Shaping a minibinder for a bacterial methyltransferase

The target is a bacterial methylated-DNA--protein-cysteine methyltransferase, a DNA repair protein.

Target sequence: MMKRYKLEMKEGNNALLKEIEKQANEYFSGKRRAFDLPLDQHGTSFEKNVWNALTTIPYGETRSYGEMAAQLGKPGAARAVGRANGMNYIAVIIPCHRVIDANGELHGYGGGLWRKKWLLEHEGAIPKPMFA

Starting design: MEENIKLAFQILSLLKLFYKKYNKKIANEILKFFDLVEEGKNKEALKLMEKLEDKVEKFSKEQHKKGKKMFNFFYLIFTQVFAVFKPYLEQ

Folding the sequences together gives this model.
Amino acid sequence: MMKRYKLEMKEGNNALLKEIEKQANEYFSGKRRAFDLPLDQHGTSFEKNVWNALTTIPYGETRSYGEMAAQLGKPGAARAVGRANGMNYIAVIIPCHRVIDANGELHGYGGGLWRKKWLLEHEGAIPKPMFA
Amino acid sequence: MEENIKLAFQILSLLKLFYKKYNKKIANEILKFFDLVEEGKNKEALKLMEKLEDKVEKFSKEQHKKGKKMFNFFYLIFTQVFAVFKPYLEQ
Repeated sequence: MMKRYKLEMKEGNNALLKEIEKQANEYFSGKRRAFDLPLDQHGTSFEKNVWNALTTIPYGETRSYGEMAAQLGKPGAARAVGRANGMNYIAVIIPCHRVIDANGELHGYGGGLWRKKWLLEHEGAIPKPMFA
Repeated sequence: MEENIKLAFQILSLLKLFYKKYNKKIANEILKFFDLVEEGKNKEALKLMEKLEDKVEKFSKEQHKKGKKMFNFFYLIFTQVFAVFKPYLEQ
């Protein structure tokens, strides 16, 4: 572990970074609605099920934590879905920002609620401010 | 646990390369973080991590105001990577 913290970028890692940056630029400029990147995230079976379900939420839409729990066949597991949603390492690519409370409140986001609101406004899932 | 830390180091190495292009001070502090962890200086690494997270957030917010929105994405990844390191360093 310690000897490898100074790893230099291998050719494949440099190409991956360029593709990530390209797709991120496209998403934030409004030219991309979905990511196509070879990223694999380790977690429990339940966490992976939640993350896979997140990818089914279309650009510009939202789901409640309860709706996600029901989709997974575990009604009543909304808090566990929320925890797994928060464990997502690759935010935006796996769209954890698209899960909100049933009453429409944004409730928690590792990068701050203003970023969650901005992402949803950017996607058209919630209205943008009038003077935008 | 060991796999999560290994992955977090790999992602942080990618972030270092990204920030080398856009904010060399952040990239240099990521390298300093690696040095502190290798030396077993966990409290110093934790203190640097918290300070560095604030700097990355501030940089991303400044770039957002200039219309460069993609820096939010890299800040979000940065926060999750450091969430993995924090309990490791607090032992």

The binder has 91 residues and four helices. Its helix 4 lies across the target, with Phe73 among the target's Ile20, Ala24, Phe28, Val92 and Ile93. Helix 1 meets the target's Asn13, Leu17, Glu21 and Tyr89, while helix 3 reaches its Trp114, Arg115 and Trp118. Every structure and outcome here comes from computation, with nothing measured in an assay. Substitutions are always in the binder, and each design is compared with its parent, the best design so far.

1. What does F34Y/N72Y do? It brings a large predicted loss, with no reliable binding pose. In the parent, binder Asn72 on helix 4 hydrogen-bonds to the target's Arg115, while Phe34 on helix 2 has no steady contact. A bulky ring may crowd Arg115, but either substitution could be responsible.

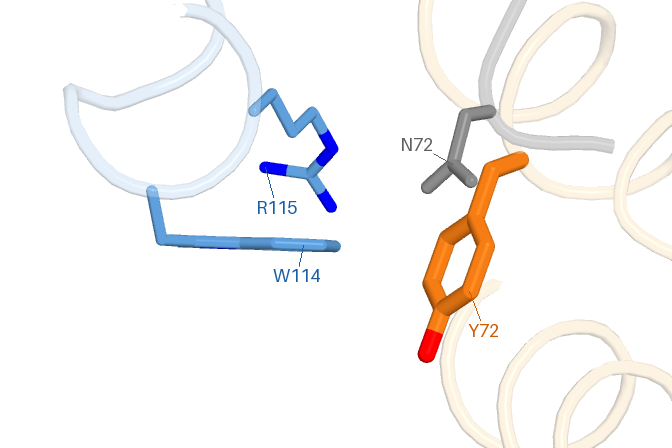
N72Y beside the target's Trp114 and Arg115, with the old side chain gray, the new one orange and target residues blue. Only one of the repeated predictions is pictured each time, with dashes for its possible hydrogen bonds; the text counts only contacts that most of the models share.

2. How does Y75G/L76I fare on helix 4? It comes out behind in the prediction. Gly75 gives up the tyrosine's packing on the target's Arg115, and Ile76 keeps target Tyr109 and Arg115 but loses Gly111. The binder's Ser60 and Asn72 also lose their hydrogen bonds to Arg115. Glycine, which removes a ring and tends to loosen helices, is the likelier cause.

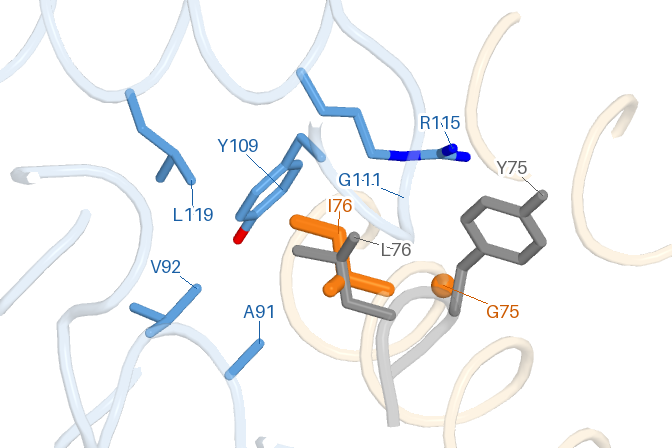
Y75G and L76I near the target's Tyr109, Gly111 and Arg115.

3. What about N4V/M70I? The modelled interface improves, and this design becomes the parent. On helix 1, Val4 rests against the target's His42, which the asparagine only grazed. On helix 4, Ile70 covers target Glu21 and Ala24 as methionine did, and binder Asn72 now reaches the target's Trp114 and Trp118. Compact nonpolar side chains may seat these edges better, though their contributions cannot be separated.

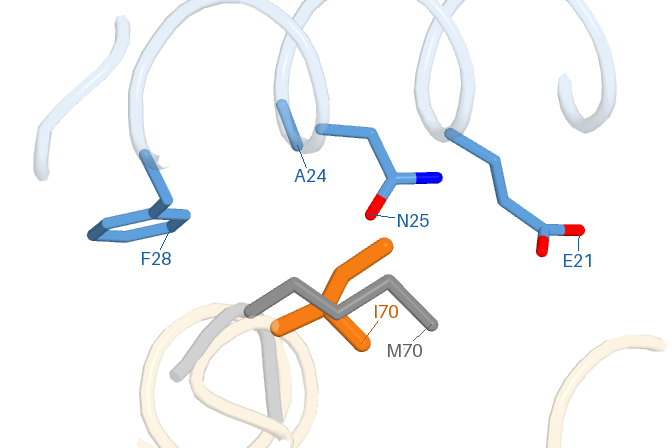
M70I beside the target's Glu21 and Ala24.

4. What follows from F73Q/Q80N, both on helix 4? The predicted effect is strongly negative, and no convincing pose emerges. Gln73 would put a polar amide in the hydrophobic pocket around the target's Phe28, probably at a cost. Asn80 also shortens a side chain that lay against target Tyr89, so the blame may be shared.

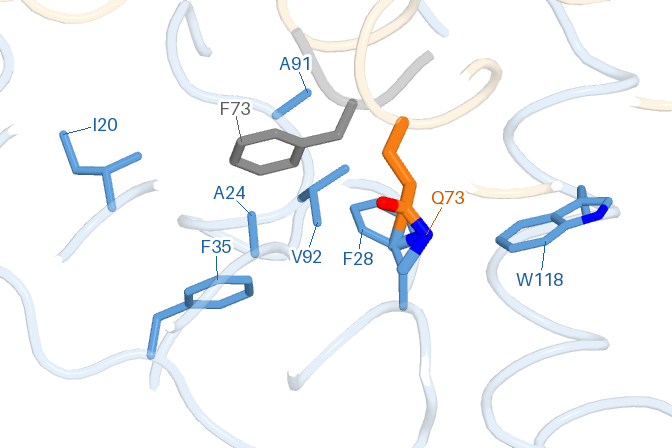
F73Q among the target's Ile20, Ala24, Phe28 and Val92.

5. And E3D/Q80I? The modelled interface deteriorates sharply, again without a dependable pose. The parent's Glu3, on helix 1, touches the target's His42, and its Gln80 touches target Tyr89. Both designs that replace Gln80 fare badly, suggesting that its long, polar side chain matters, although neither changes it alone.

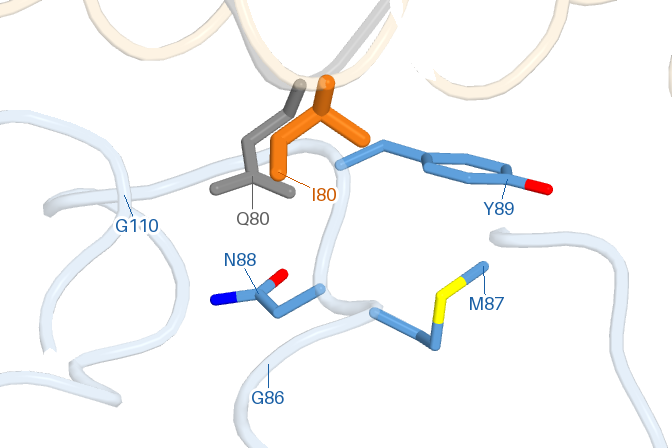
Q80I near the target's Gly86, Asn88 and Tyr89.

6. What happens with E57D on helix 3? Predicted affinity increases, and the substitution is carried forward. Asp57 keeps the salt bridge to the target's Arg115 but drops the glutamate's packing against it. Elsewhere, binder Phe73 reaches target Phe35, and Gln80 hydrogen-bonds to the backbone of target Asn88. The shorter acid may hold the charge pair while letting helix 4 settle more closely.

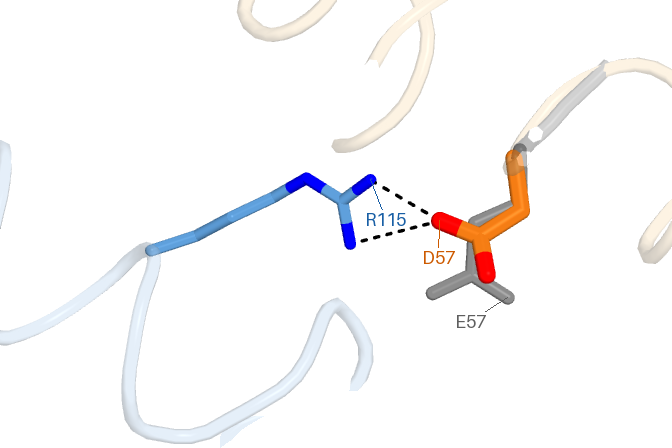
E57D beside the target's Arg115.

7. Where does K61L/F73V land? Behind the parent in the prediction. Leu61 on helix 3 touches the target's Trp114 just as lysine did. Val73 retains target Phe28 and Val92 but loses Ile20, Ala24, Phe35 and Ile93. Valine is probably too small for this pocket, though Leu61 could contribute to the loss.

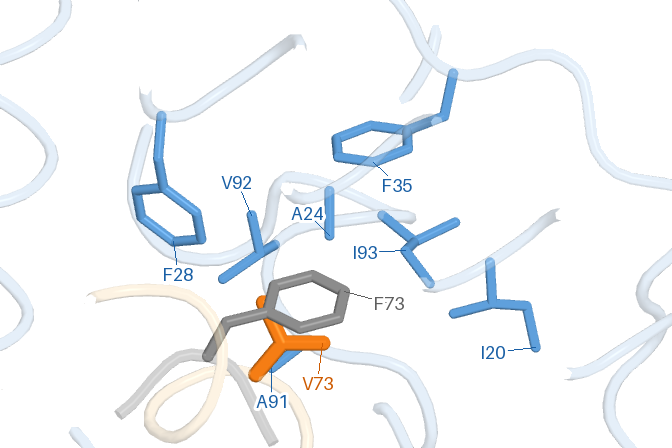
F73V among the target's Ile20, Phe28, Val92 and Ile93.

8. What is the effect of S13D/E39D? The prediction hardly moves, so the parent stays. Binder Ser13 on helix 1 only brushed the target's Met9, whereas Asp13 hydrogen-bonds to the target's Asn13. Position 39 on helix 2 has no lasting contact either way. A new hydrogen bond may gain little when it replaces bonds to water.

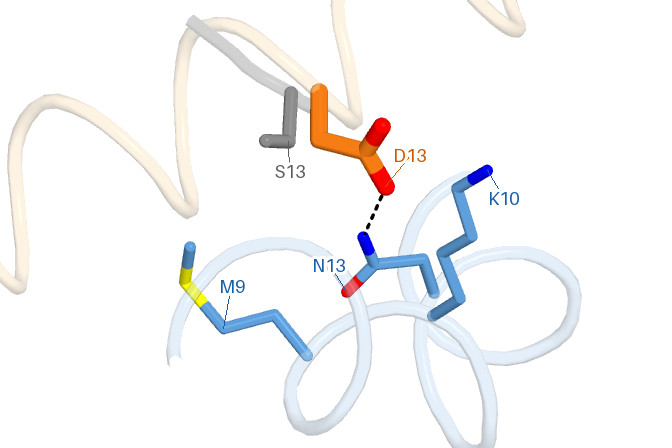
S13D near the target's Met9 and Asn13.

9. How about S13N/I77W? It finishes level with the parent in the prediction. Binder Asn13 hydrogen-bonds to the backbone of target Met9. On helix 4, Trp77 extends beyond the isoleucine's contact with target Ile90 to Ile20, Ala91 and Ile93, bonding to the Ala91 backbone. However, the binder loses its contacts from Val4 to His42, Phe73 to Phe35 and Gln80 to Asn88, which may cancel any benefit.

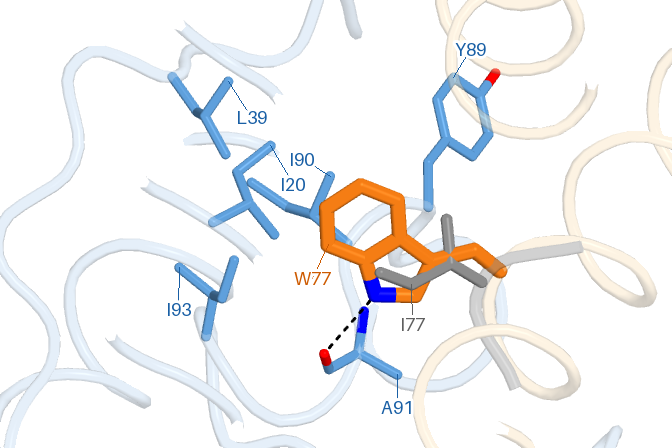
I77W among the target's Ile20, Ile90, Ala91 and Ile93.

10. What does K69P do to helix 4? The predicted effect is neutral. Pro69 sits against the target's Phe28 and Trp118, as lysine did. These rings seem to need only a hydrocarbon surface, and proline is often tolerated near the start of a helix.

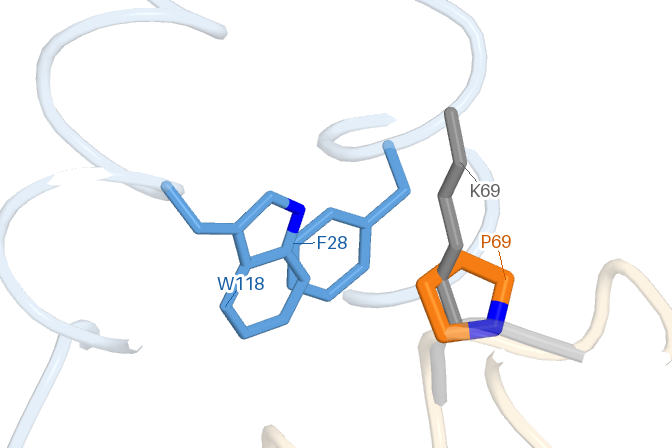
K69P beside the target's Phe28 and Trp118.

11. How does N72D/L76I compare? Predicted affinity is essentially unchanged. Asp72 turns the hydrogen bond with the target's Arg115 into a salt bridge but leaves target Trp114 and Trp118. Ile76 trades target Gly111 for Val92. These look like even exchanges, and the tolerance of Ile76 strengthens the case against Gly75 in design 2.

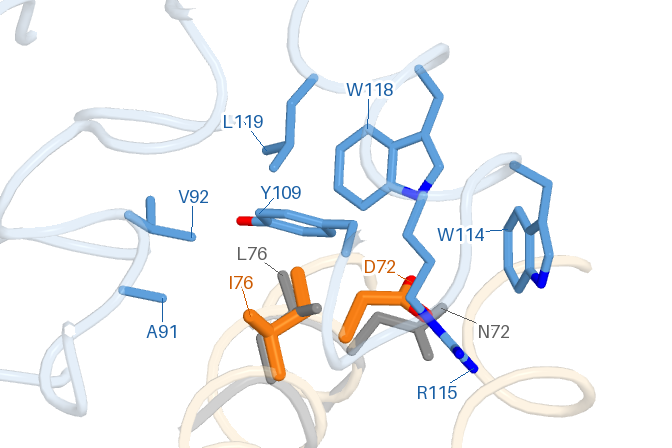
N72D and L76I near the target's Val92, Trp114, Arg115 and Trp118.

12. What comes of L14I/L76T? A predicted loss. Ile14 on helix 1 keeps the target's Asn13 and Leu16 and adds its Leu17. Thr76 stays on target Tyr109 and Gly111 but no longer reaches Arg115, which both leucine and isoleucine do. Threonine may be too small and polar here, although the pairing leaves that uncertain.

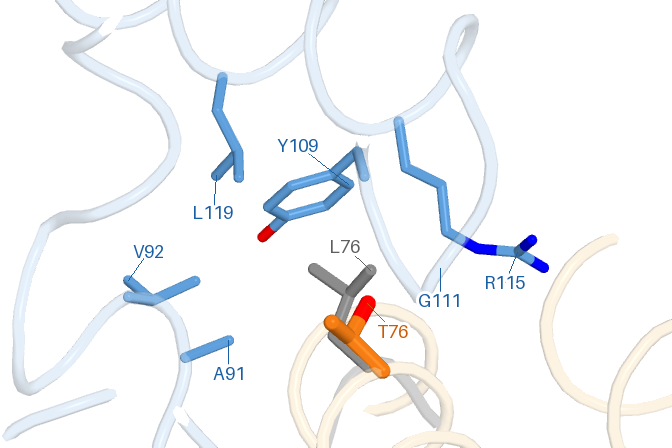
L76T near the target's Tyr109, Gly111 and Arg115.

13. What about F73L/L76I? The modelled interface holds roughly steady. Leu73 keeps the target's Phe28, Val92 and Ile93 while losing Ile20, Ala24 and Phe35, and Ile76 swaps target Gly111 for Ala91. Leucine may fill just enough of the pocket where valine does not, perhaps helped by a restored hydrogen bond from binder Ser60 to target Arg115.

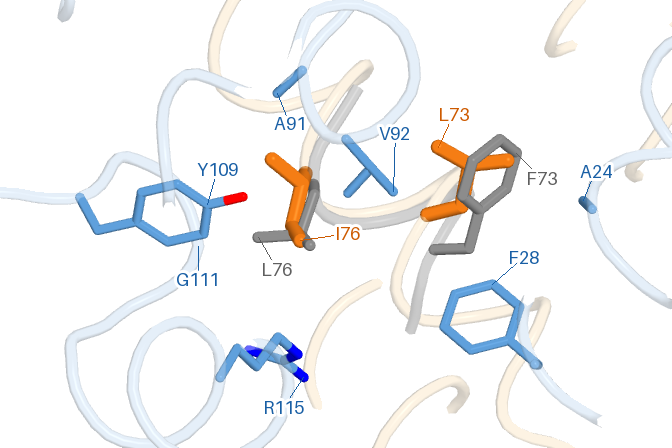
F73L and L76I near the target's Phe28, Val92, Tyr109 and Arg115.

14. How does L7D/K61E fare? It comes out ahead in the prediction and becomes the parent. Binder Leu7 on helix 1 lay against the target's Gln41 and Tyr89. Asp7 instead hydrogen-bonds to target Tyr89 and to both the side chain and backbone of His42. Glu61 stays on target Trp114. Satisfying those polar groups plausibly explains the gain, but the charge reversal at 61 may help too.

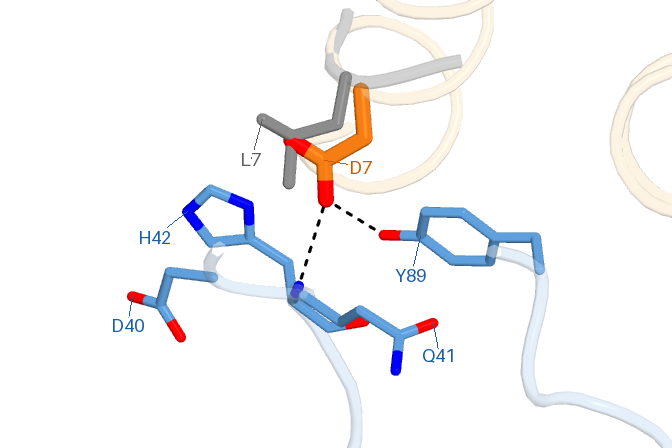
L7D beside the target's Gln41, His42 and Tyr89.

15. What does K16Y/Y75F change? Very little in the predicted outcome. Position 16 on helix 1 makes no consistent target contact with either residue. Phe75 loses the target's Gly111 but still leans on its Arg115, suggesting that the ring matters more than the hydroxyl.

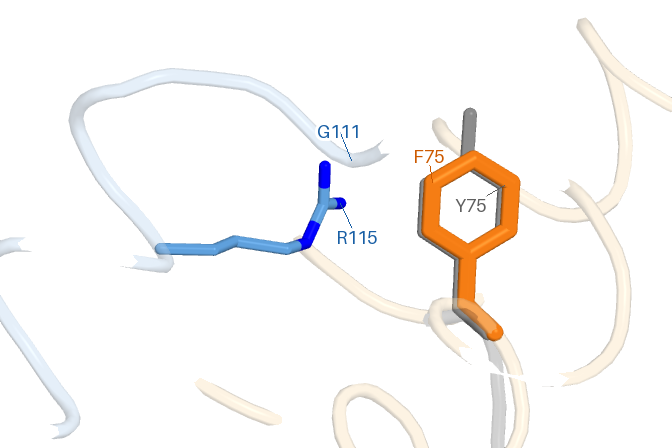
Y75F near the target's Gly111 and Arg115.

16. What happens with F73W? Predicted affinity decreases steeply. Trp73 keeps the pocket contacts except target Phe35 and adds a hydrogen bond to the backbone of target Ala91. Meanwhile, binder Asn72 loses target Trp118, Ile77 loses Ile90, and Gln80 loses a bond to the Gly86 backbone. The larger ring may displace helix 4, though the contacts do not fully explain so large a drop.

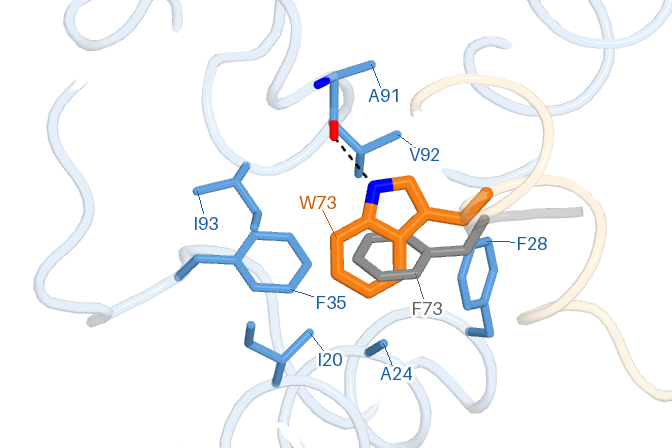
F73W among the target's Ile20, Phe28, Phe35 and Ala91.

The best overall is design 14, carrying N4V/L7D/E57D/K61E/M70I. It has a confidently modelled interface and a large predicted gain over the start.

Final design: MEEVIKDAFQILSLLKLFYKKYNKKIANEILKFFDLVEEGKNKEALKLMEKLEDKVDKFSEEQHKKGKKIFNFFYLIFTQVFAVFKPYLEQ

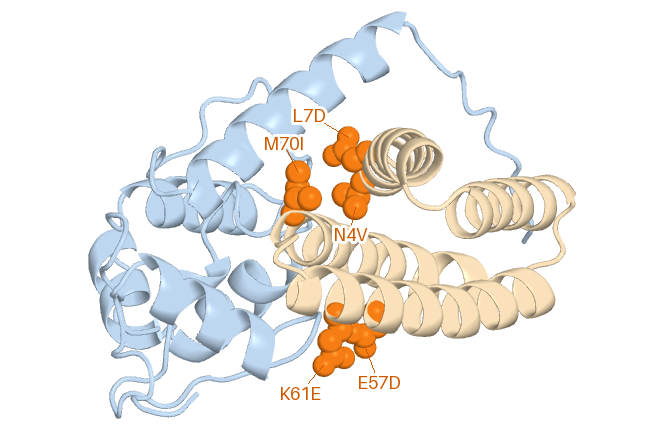
The whole final complex, with the target pale blue, the binder pale orange and side chains that differ from the start as orange spheres.

The predictions favor a binder anchored by helix 4, with phenylalanine at 73 in the pocket around the target's Phe28 and Val92. Leucine is tolerated there alongside Ile76. Tryptophan is strongly disfavored, and designs with valine or glutamine also fall behind.

Around the target's Arg115, they favor aspartate at binder position 57, asparagine or aspartate at 72, an aromatic ring at 75, and leucine or isoleucine at 76. Toward target His42 and Tyr89, they favor hydrogen-bonding side chains at binder positions 7 and 80, namely aspartate and glutamine. The binder's Val4, Glu61 and Ile70 are worth keeping, though each arrived with another substitution.

Paired substitutions also caution against tyrosine at binder position 72, glycine at 75, threonine at 76 and replacing Gln80. Extra contacts at 13 and 77 bring no predicted gain, so a new contact is best judged together with whatever it displaces.